The target is a two-component system response regulator from Bacteroidota, or possibly one domain of it: MEILVIDDKQSLSELVAQFLGQSYQVTTKENGLEALTWLQKGNLPDLIITDLEMPEMDGFVFIEKVKGSGLFSDIPIIVLSCRESSADRIKCLKLGAQDYMVKPFNPEELLIRVDKLIMQ

The starting binder is an antibody Fv, with a heavy and a light variable domain: VH: QVQLQQSGPRLVRPSQTLSLTCAISGDSDGKSSGISSWIRQSPSRGLEWLGRTYYDSRWINEYAVSVKSRITVNPDTSRNQFTLQLNSVTPEDTALYYCARLILLEDLENEFYWGQGTLVTVSS VL: QSALTQPASVSGSPGQSITISCTGTSSDIGRLNFVTWYQQHPDKAPKVLLYYVNKRASGVSSRFSGSKSGNTASLTISGLQAEDQADYHCSSITTSGTYVFGGGTKLTVL

Computed backbone of the complex, before any changes:
């Protein structure tokens, strides 16, 4: 079972990868463009965790391309972001994200949400 | 636009190493956005994917199970080319060898390029 | 050994539609949407017609279309023309991350 983590903050990506790496294979990417390219090379994760504010391709654009493509639309997405507004949450859910968590976060809670989506 | 030019020997003796080169022209950032592959074609087996190389934080190589023990695909970004080495060849390796390059674009658009093909005969 | 099965040959008359099948398993065509179709004229390299099951490569006529149902992908050529006479191949990625090809189909235009 493999998880893709997309966040331009390397320290956060490493923390998430260390914690989830006890149960899952974790691949990290620094922005939506690198992540989309990785998917197009035939890499299919079981779940994606993405930030919203990233260089090159932000998380909103990334979610839209993944969920609108039919190639990758079945991969569940959790948003993990500093943005707290209801408008941002609603936008991500309308684009097709399955869940939304606000930073700072509890790694144990993240694992529970990951487990729920992967087990579906 | 991107063009692929193949070079290498057309006759190789059994047990030797087959080496082919694919030169890439017209690709100004070809090291980071493309997937470089080798494919061969023979009457008995049709098209057969051999392997690929691409950059993802480091150079990644992936090979077909049938040749995995004998094959190496190497990028050479300084010369904008990539190579195939196939060790310990037998007459069953006689085939028309193609290099190919796939360019991945942001909108899930892809561009595909093929070399001209090199017929390699493995014979004493 | 080819993991994907294609008919060895198909034929059609100018103006007709023909369909070429490519059958695999749940671990390639059935589960994934990475089917690619190639046209190959004699003494030429293969040319990609469709990728991602049904997306046309740049410059490819709308007479070429693709679909998938279960473990079988299909290439349809409508309005058949003499220049369509060629070999046609399919490929897919497997769940193990490798690529597999079909055995190829020779299309004859009568």
């Amino acid at each position: 079972m493999e998880i893709l983590v997309i966040d331009d903050k390397q320290s956060l990506s490493e923390l998430v990868a260390q914690f989830l790496g006890q149960s899952y294979q974790v691949t990290t990417k620094e922005n939506g463009l690198e992540a989309l390219t990785w998917l197009q090379k035939g890499n299919l994760p079981d779940l994606i965790i993405t930030d919203l504010e990233m260089p090159e391709m932000d998380g909103f654009v990334f979610i839209e391309k993944v969920k609108g493509s039919g190639l990758f639309s079945d991969i569940p997405i959790i948003v993990l972001s500093c943005r707290e507004s209801s408008a941002d949450r609603i936008k991500c859910l309308k684009l097709g994200a399955q869940d939304y968590m606000v930073k700072p976060f509890n790694p144990e809670e993240l694992l529970i949400r990951v487990d729920k989506l992967i087990m579906q | 636009q991107v063009q692929l030019q193949q070079s290498g020997p057309r006759l190789v003796r059994p047990s030797q190493t087959l080496s082919l080169t694919c030169a890439i022209s017209g690709d100004s950032d070809g090291k980071s956005s493309g997937i470089s592959s080798w494919i061969r074609q023979s009457p008995s087996r049709g098209l057969e994917w051999l392997g690929r190389t691409y950059y993802d934080s480091r150079w990644i190589n992936e090979y077909a199970v049938s040749v995995k023990s004998r094959i190496t695909v190497n990028p050479d970004t300084s010369r904008n080319q990539f190579t195939l080495q196939l060790n310990s060849v037998t007459p069953e390796d006689t085939a028309l060898y193609y290099c190919a390059r796939l360019i991945l674009l942001e909108d899930l658009e892809n561009e595909f390029y093929w070399g001209q093909g090199t017929l390699v005969t493995v014979s004493s | 050994q080819s993991a994907l099965t294609q008919p060895a040959s198909v034929s059609g008359s100018p103006g007709q539609s023909i369909t070429i099948s490519c059958t695999g398993t749940s671990s390639d065509i059935g589960r994934l949407n990475f089917v690619t179709w190639y046209q190959q004229h004699p003494d030429k390299a293969p040319k990609v017609l469709l990728y991602y099951v049904n997306k046309r490569a740049s410059g490819v006529s709308s007479r070429f279309s693709g679909s998938k149902s279960g473990n079988t992908a299909s290439l349809t050529i409508s309005g058949l023309q003499a220049e369509d006479q060629a070999d046609y191949h399919c490929s897919s990625i497997t769940t193990s991350g490798t690529y597999v090809f079909g055995g190829g189909t020779k299309l004859t235009v009568l």

The site centers on target Q40, K41 and G42, where a helix gives way to a loop. The heavy chain gathers around target K41, while the light chain meets the hydrophobic target residues L44, L71 and F72. Binder residues are labelled heavy or light, and numbering runs sequentially along each chain instead of following an antibody scheme.

Each mutant is made from the running best and compared with it. All structures and binding effects are predicted, not measured, and may be mistaken.

## Light Y52F

Light Y52, in CDR-L2, rests against target L71. Does Y52F, which removes its hydroxyl, reduce binding to the target?

Result: Yes, predicted binding falls sharply. The mutant cannot be placed reliably on the target, so its contacts are unknown. Since the ring is preserved, the hydroxyl probably matters. Tyrosine stays.

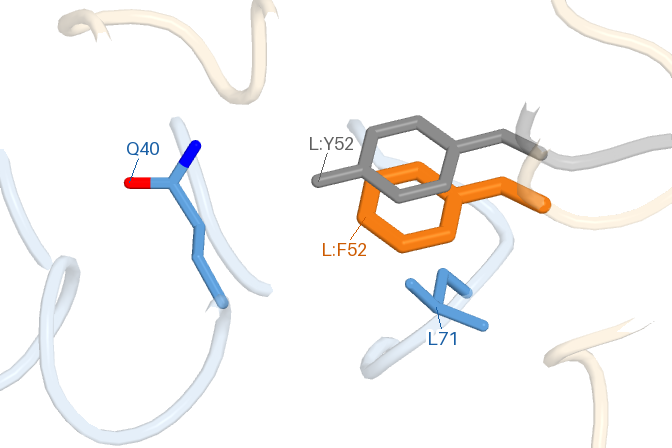
Light Y52F near target Q40 and L71, with the old side chain in gray, the new one in orange and target residues in blue. These views use one predicted model apiece and draw its polar contacts as dashes; the text follows the consensus of the predictions, so the two can differ.

## Heavy I35W

Heavy I35, in CDR-H1, lies against target K41. How would you describe the impact of I35W on binding?

Result: Strongly negative, according to the prediction. No dependable bound structure emerges. Several heavy residues already crowd around target K41, and there may be no room for tryptophan's double ring. Isoleucine is kept.

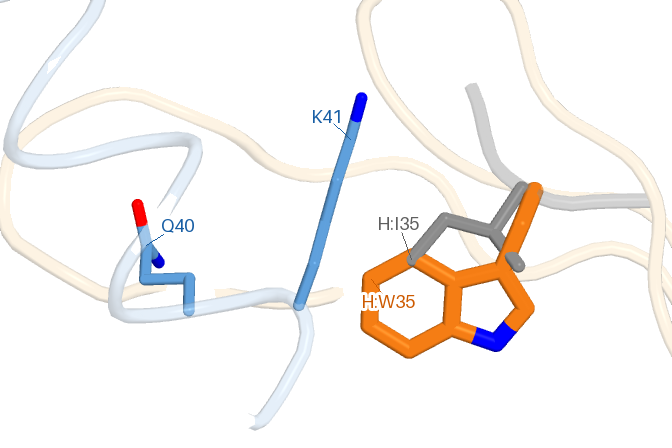
Heavy I35W beside target Q40 and K41.

## Heavy L108H

Heavy L108, in CDR-H3, nestles against L36 and Q40 on the target helix. Is the L108H mutant better, worse or the same as the running best?

Result: Far worse in predicted binding. The modelled complex is too uncertain to read, but a flat, polar imidazole is plausibly a poor replacement for leucine next to hydrophobic target L36. The substitution is dropped.

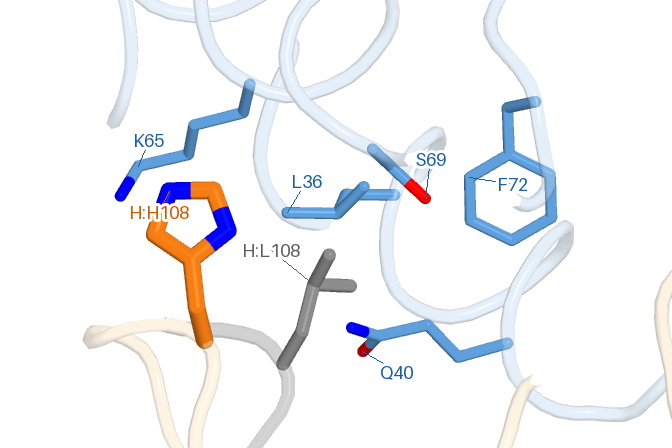
Heavy L108H among target L36, Q40, K65, S69 and F72.

## Heavy D56E

Heavy D56, in CDR-H2, forms a salt bridge with target K29. Would D56E hurt how this binder sticks to the target?

Result: Yes, it is predicted to hurt badly, leaving no trustworthy binding arrangement. Glutamate keeps the charge but adds a methylene, which suggests that reach matters here as well as charge. The starting design remains the running best.

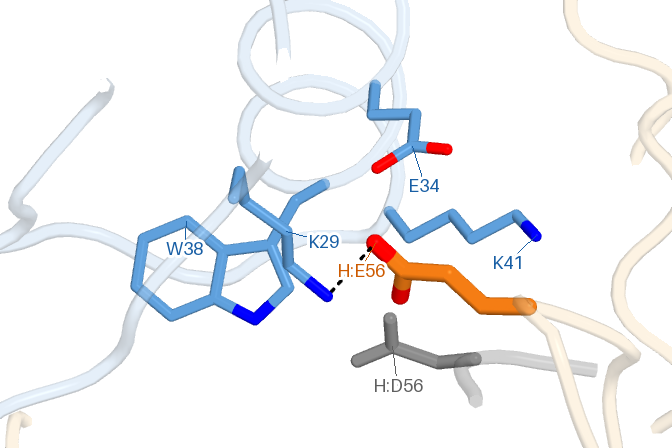
Heavy D56E with target K29, E34, W38 and K41.

## Light G97K

Light G97, in CDR-L3, has no side chain and makes no consistent contact with the target. Is the G97K mutant a stronger binder than the running best?

Result: Yes, it is predicted to be stronger. The lysine forms a hydrogen bond with target N43. Its long, flexible side chain probably helps by spanning a gap that glycine leaves open. Light G97K is carried forward.

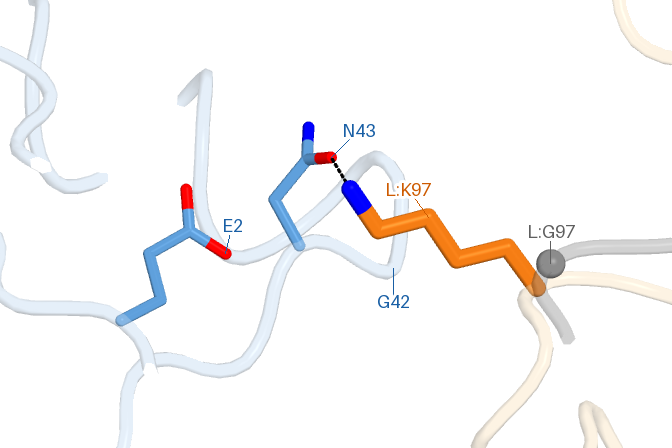
Light G97K near target E2, G42 and N43.

## Light F34R

In the new running best, light F34 of CDR-L1 sits against target Q40, G42 and F72. Does the F34R mutant outperform that design at binding?

Result: No, they are expected to perform alike. Arginine stays against target G42 and hydrogen bonds to its backbone, and light K97 also settles against that glycine. These gains may offset the ring's lost contacts with target Q40 and F72. Phenylalanine is retained.

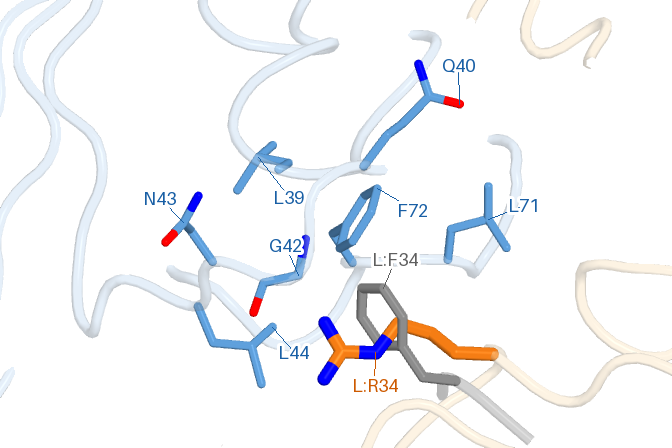
Light F34R facing target residues that include Q40, G42, L44 and F72.

## Light K97N

Light K97 hydrogen bonds to target N43. Does K97N, which puts a short, neutral amide in its place, reduce binding?

Result: Yes, it reduces predicted binding. Asparagine only grazes target G42 and N43, and the hydrogen bond is gone. It may be too short, or the missing charge may matter. Lysine stays.

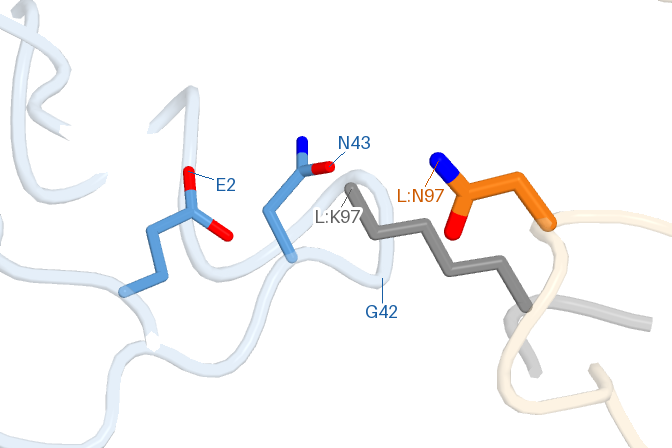
Light K97N alongside target E2, G42 and N43.

## Heavy S33N

Heavy S33 belongs to CDR-H1 but has no lasting contact with the target. What impact does S33N have on binding?

Result: Negligible, the prediction suggests. Asparagine does not engage the target either, so exchanging one small polar side chain for another probably leaves the interface as it is. The running best keeps serine.

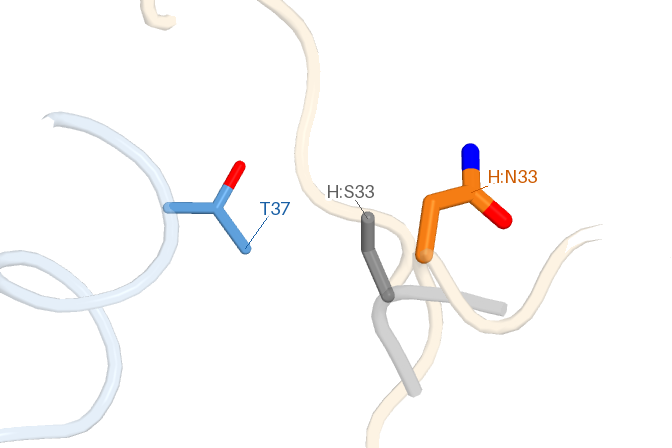
Heavy S33N with target T37.

## Heavy L108N

Heavy L108 still lies against target L36 and Q40. Asparagine has a similar branched outline but is polar. Is the L108N mutant better, worse or the same for binding?

Result: Worse, as computed. Asparagine makes a hydrogen bond to target Q40, but the contact with target L36 disappears, and light Y52 loses the hydrogen bond it makes to target Q40 in the running best. Together with the histidine mutant, this suggests that the position needs a hydrophobic side chain. Leucine remains.

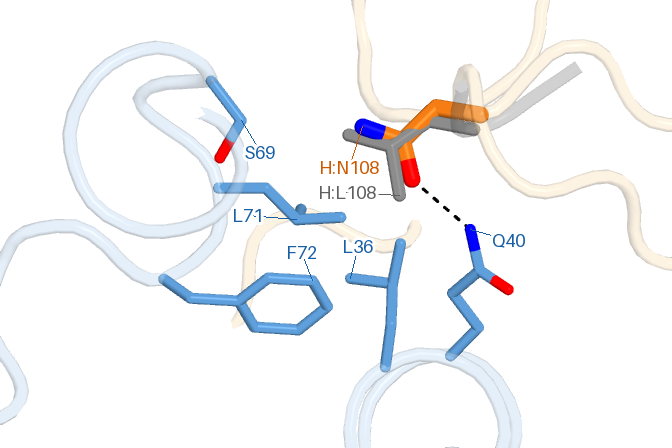
Heavy L108N among target L36, Q40, S69, L71 and F72.

## Heavy N110V

Heavy N110, in CDR-H3, just brushes target Q40. Would N110V hurt the binder's hold on the target?

Result: No, it is predicted to have no real effect. Valine brushes the same glutamine, and so slight a contact probably makes little distinction between polar and nonpolar groups. The substitution is not kept.

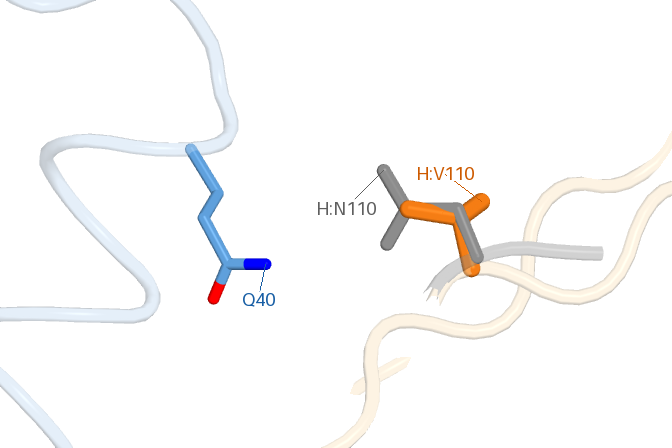
Heavy N110V next to target Q40.

## Heavy L105W

Heavy L105, also in CDR-H3, has only a glancing contact with target Q40. Is the L105W mutant a stronger binder than the running best?

Result: No, their predicted binding is equivalent. Tryptophan makes the same marginal contact, so its extra bulk seems to go unused. Heavy N110 gains a hydrogen bond to target Q40 without evident benefit, and leucine stays.

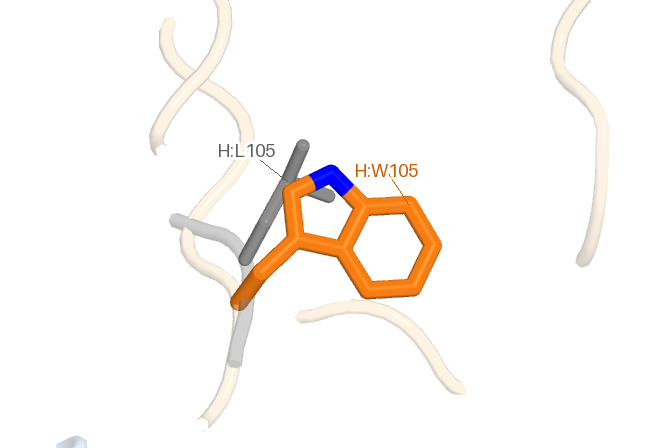
Heavy L105W, with no target residue close enough to be drawn.

## Light I93L

Light I93, in CDR-L3, leans on target G42. Leucine has the same atoms but branches one carbon farther out. Does the I93L mutant outperform the running best?

Result: Yes, it outperforms it in predicted binding. Leucine itself only skims target K41 and G42, while heavy N110 gains a hydrogen bond to target Q40. That bond also appears with heavy L105W, which brings no improvement, so the contacts do not clearly explain the gain. Light I93L joins G97K in the running best.

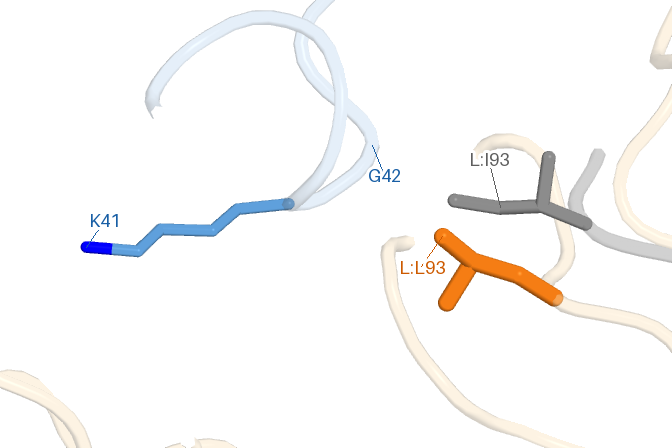
Light I93L beside target K41 and G42.

## Light K97Q

Light K97 keeps its hydrogen bond to target N43 in the updated design. Glutamine is neutral like asparagine but reaches farther. Does K97Q reduce binding?

Result: Yes, computed binding drops. Glutamine hydrogen bonds to both target N43 and the backbone of target G42, while heavy N110 loses its bond to target Q40. Reaching the loop is apparently not enough, and lysine's positive charge or greater length may be what counts. Lysine is retained.

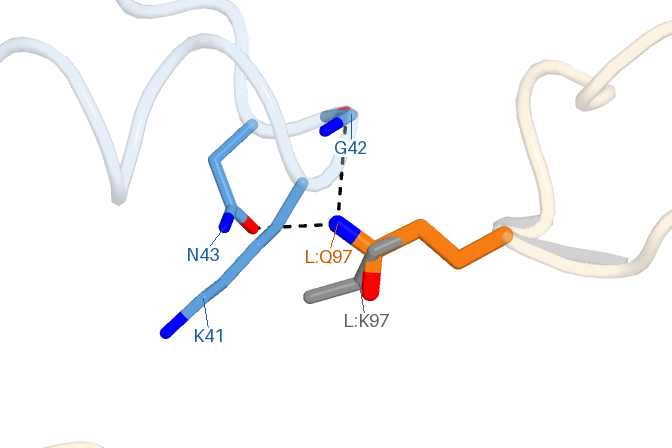
Light K97Q near target K41, G42 and N43.

## Light K97G

This substitution removes the lysine that bonds to target N43 and restores the starting glycine, now with light L93 in place. How would you describe its impact on binding?

Result: Negative, by prediction. Glycine has no stable contact with the target, and light F34 loses touch with target Q40. Heavy D107 gains a salt bridge to target K65, but that does not appear to compensate. Lysine seems to be useful in this background too, and it stays.

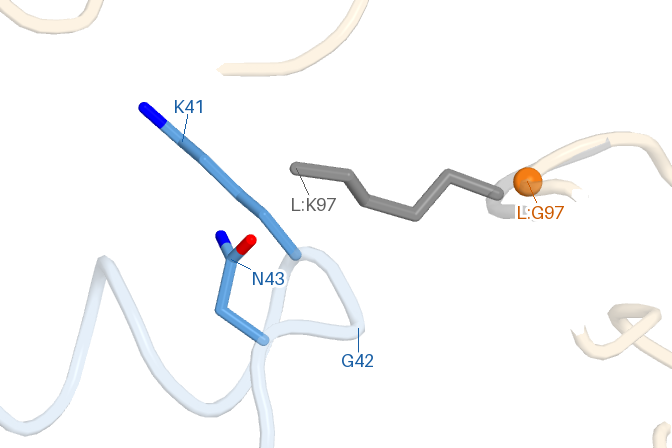
Light K97G with target K41, G42 and N43.

## Heavy K31N

Heavy K31, in CDR-H1, has no regular partner on the target. Is the K31N mutant better, worse or the same as the running best?

Result: About the same in predicted binding. Asparagine finds no partner either, which probably explains why losing the charge matters little. Light L93 moves into closer contact with target G42, to no clear advantage. The running best is unchanged.

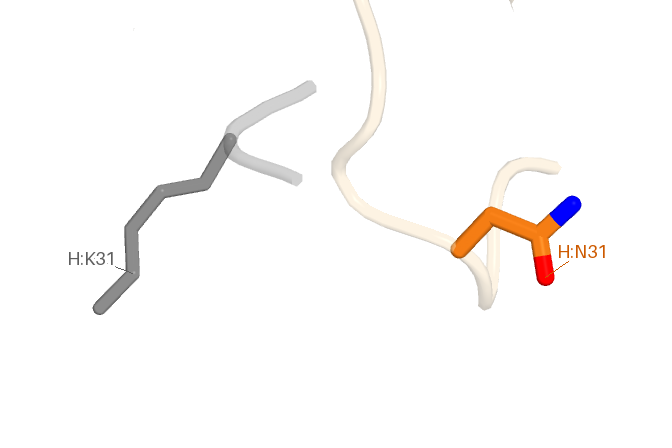
Heavy K31N, with the old binder laid onto the new pose and no target residue near enough to draw.

## Heavy Y55E

Heavy Y55, in CDR-H2, hydrogen bonds through its backbone to target K41. Would Y55E, trading an aromatic ring for an acid, hurt binding?

Result: No, no real effect is expected. Glutamate makes the same backbone hydrogen bond. Because the bond uses the binder's main chain, it can probably tolerate quite different side chains. Tyrosine is kept.

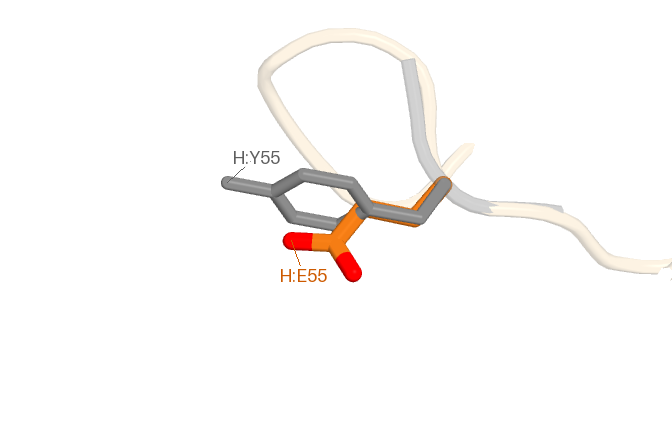
Heavy Y55E, with no target residue within drawing distance.

## Heavy D29V

Heavy D29, in CDR-H1, makes no persistent contact with the target. Is the D29V mutant a stronger binder than the running best?

Result: Yes, it is modelled as stronger. Valine does not engage the target itself, but nearby heavy S32 gains a backbone hydrogen bond to target K41, and light K97 comes to rest against target G42. The effect looks indirect: replacing an acid with a branched hydrophobic residue may change how CDR-H1 sits. Heavy D29V is carried forward.

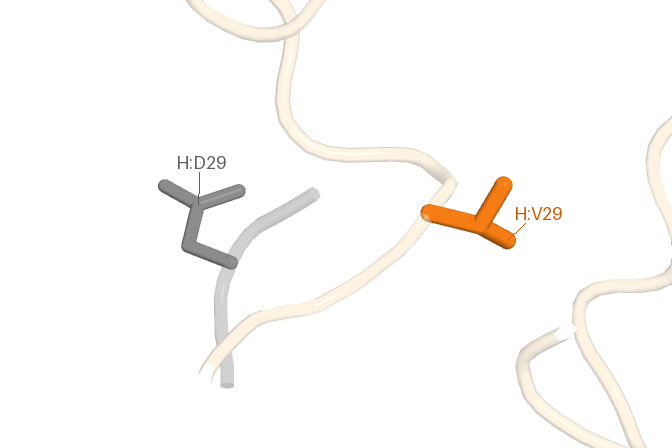
Heavy D29V, with the old binder overlaid on the new pose and no target residue close enough to show.

## What this target wants

The best design overall combines light G97K, light I93L and heavy D29V: VH: QVQLQQSGPRLVRPSQTLSLTCAISGDSVGKSSGISSWIRQSPSRGLEWLGRTYYDSRWINEYAVSVKSRITVNPDTSRNQFTLQLNSVTPEDTALYYCARLILLEDLENEFYWGQGTLVTVSS VL: QSALTQPASVSGSPGQSITISCTGTSSDIGRLNFVTWYQQHPDKAPKVLLYYVNKRASGVSSRFSGSKSGNTASLTISGLQAEDQADYHCSSLTTSKTYVFGGGTKLTVL

Its predicted binding is far better than that of the starting design, although confidence in the modelled interface is only moderate.

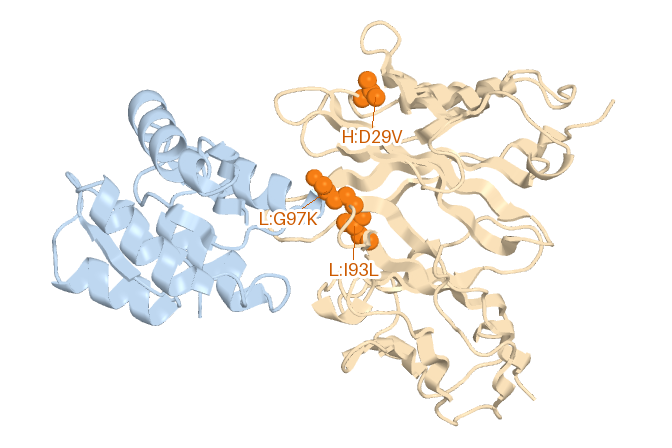
The whole final complex, with the target in pale blue, the binder in pale orange and the side chains that differ from the start as orange spheres.

The predictions favor a binder that wraps the end of the target helix and the loop after it. Heavy I35, Y54 and L104 surround target K41, heavy S32 and Y55 bond to it through their backbones, and heavy R52 bonds to its main chain. Light L32, N33, F34 and Y52 together cover the patch formed by target L44, L71 and F72.

Among the side chains compared, the predictions prefer hydrophobic leucine at heavy 108 against target L36 and Q40, and tyrosine at light 52, where it can both touch target L71 and hydrogen bond to target Q40. They favor the short acid aspartate at heavy 56 for target K29, and the long, positive lysine at light 97 for target N43. Leucine at light 93 and valine at heavy 29 also help, possibly through their neighbors.

They argue against tryptophan's bulk at heavy 35, polar residues at heavy 108, a longer acid at heavy 56, loss of the hydroxyl at light 52 and shorter, neutral residues at light 97. Even a conservative substitution can carry a large predicted cost at this site, and a new hydrogen bond has to be weighed against whatever it replaces.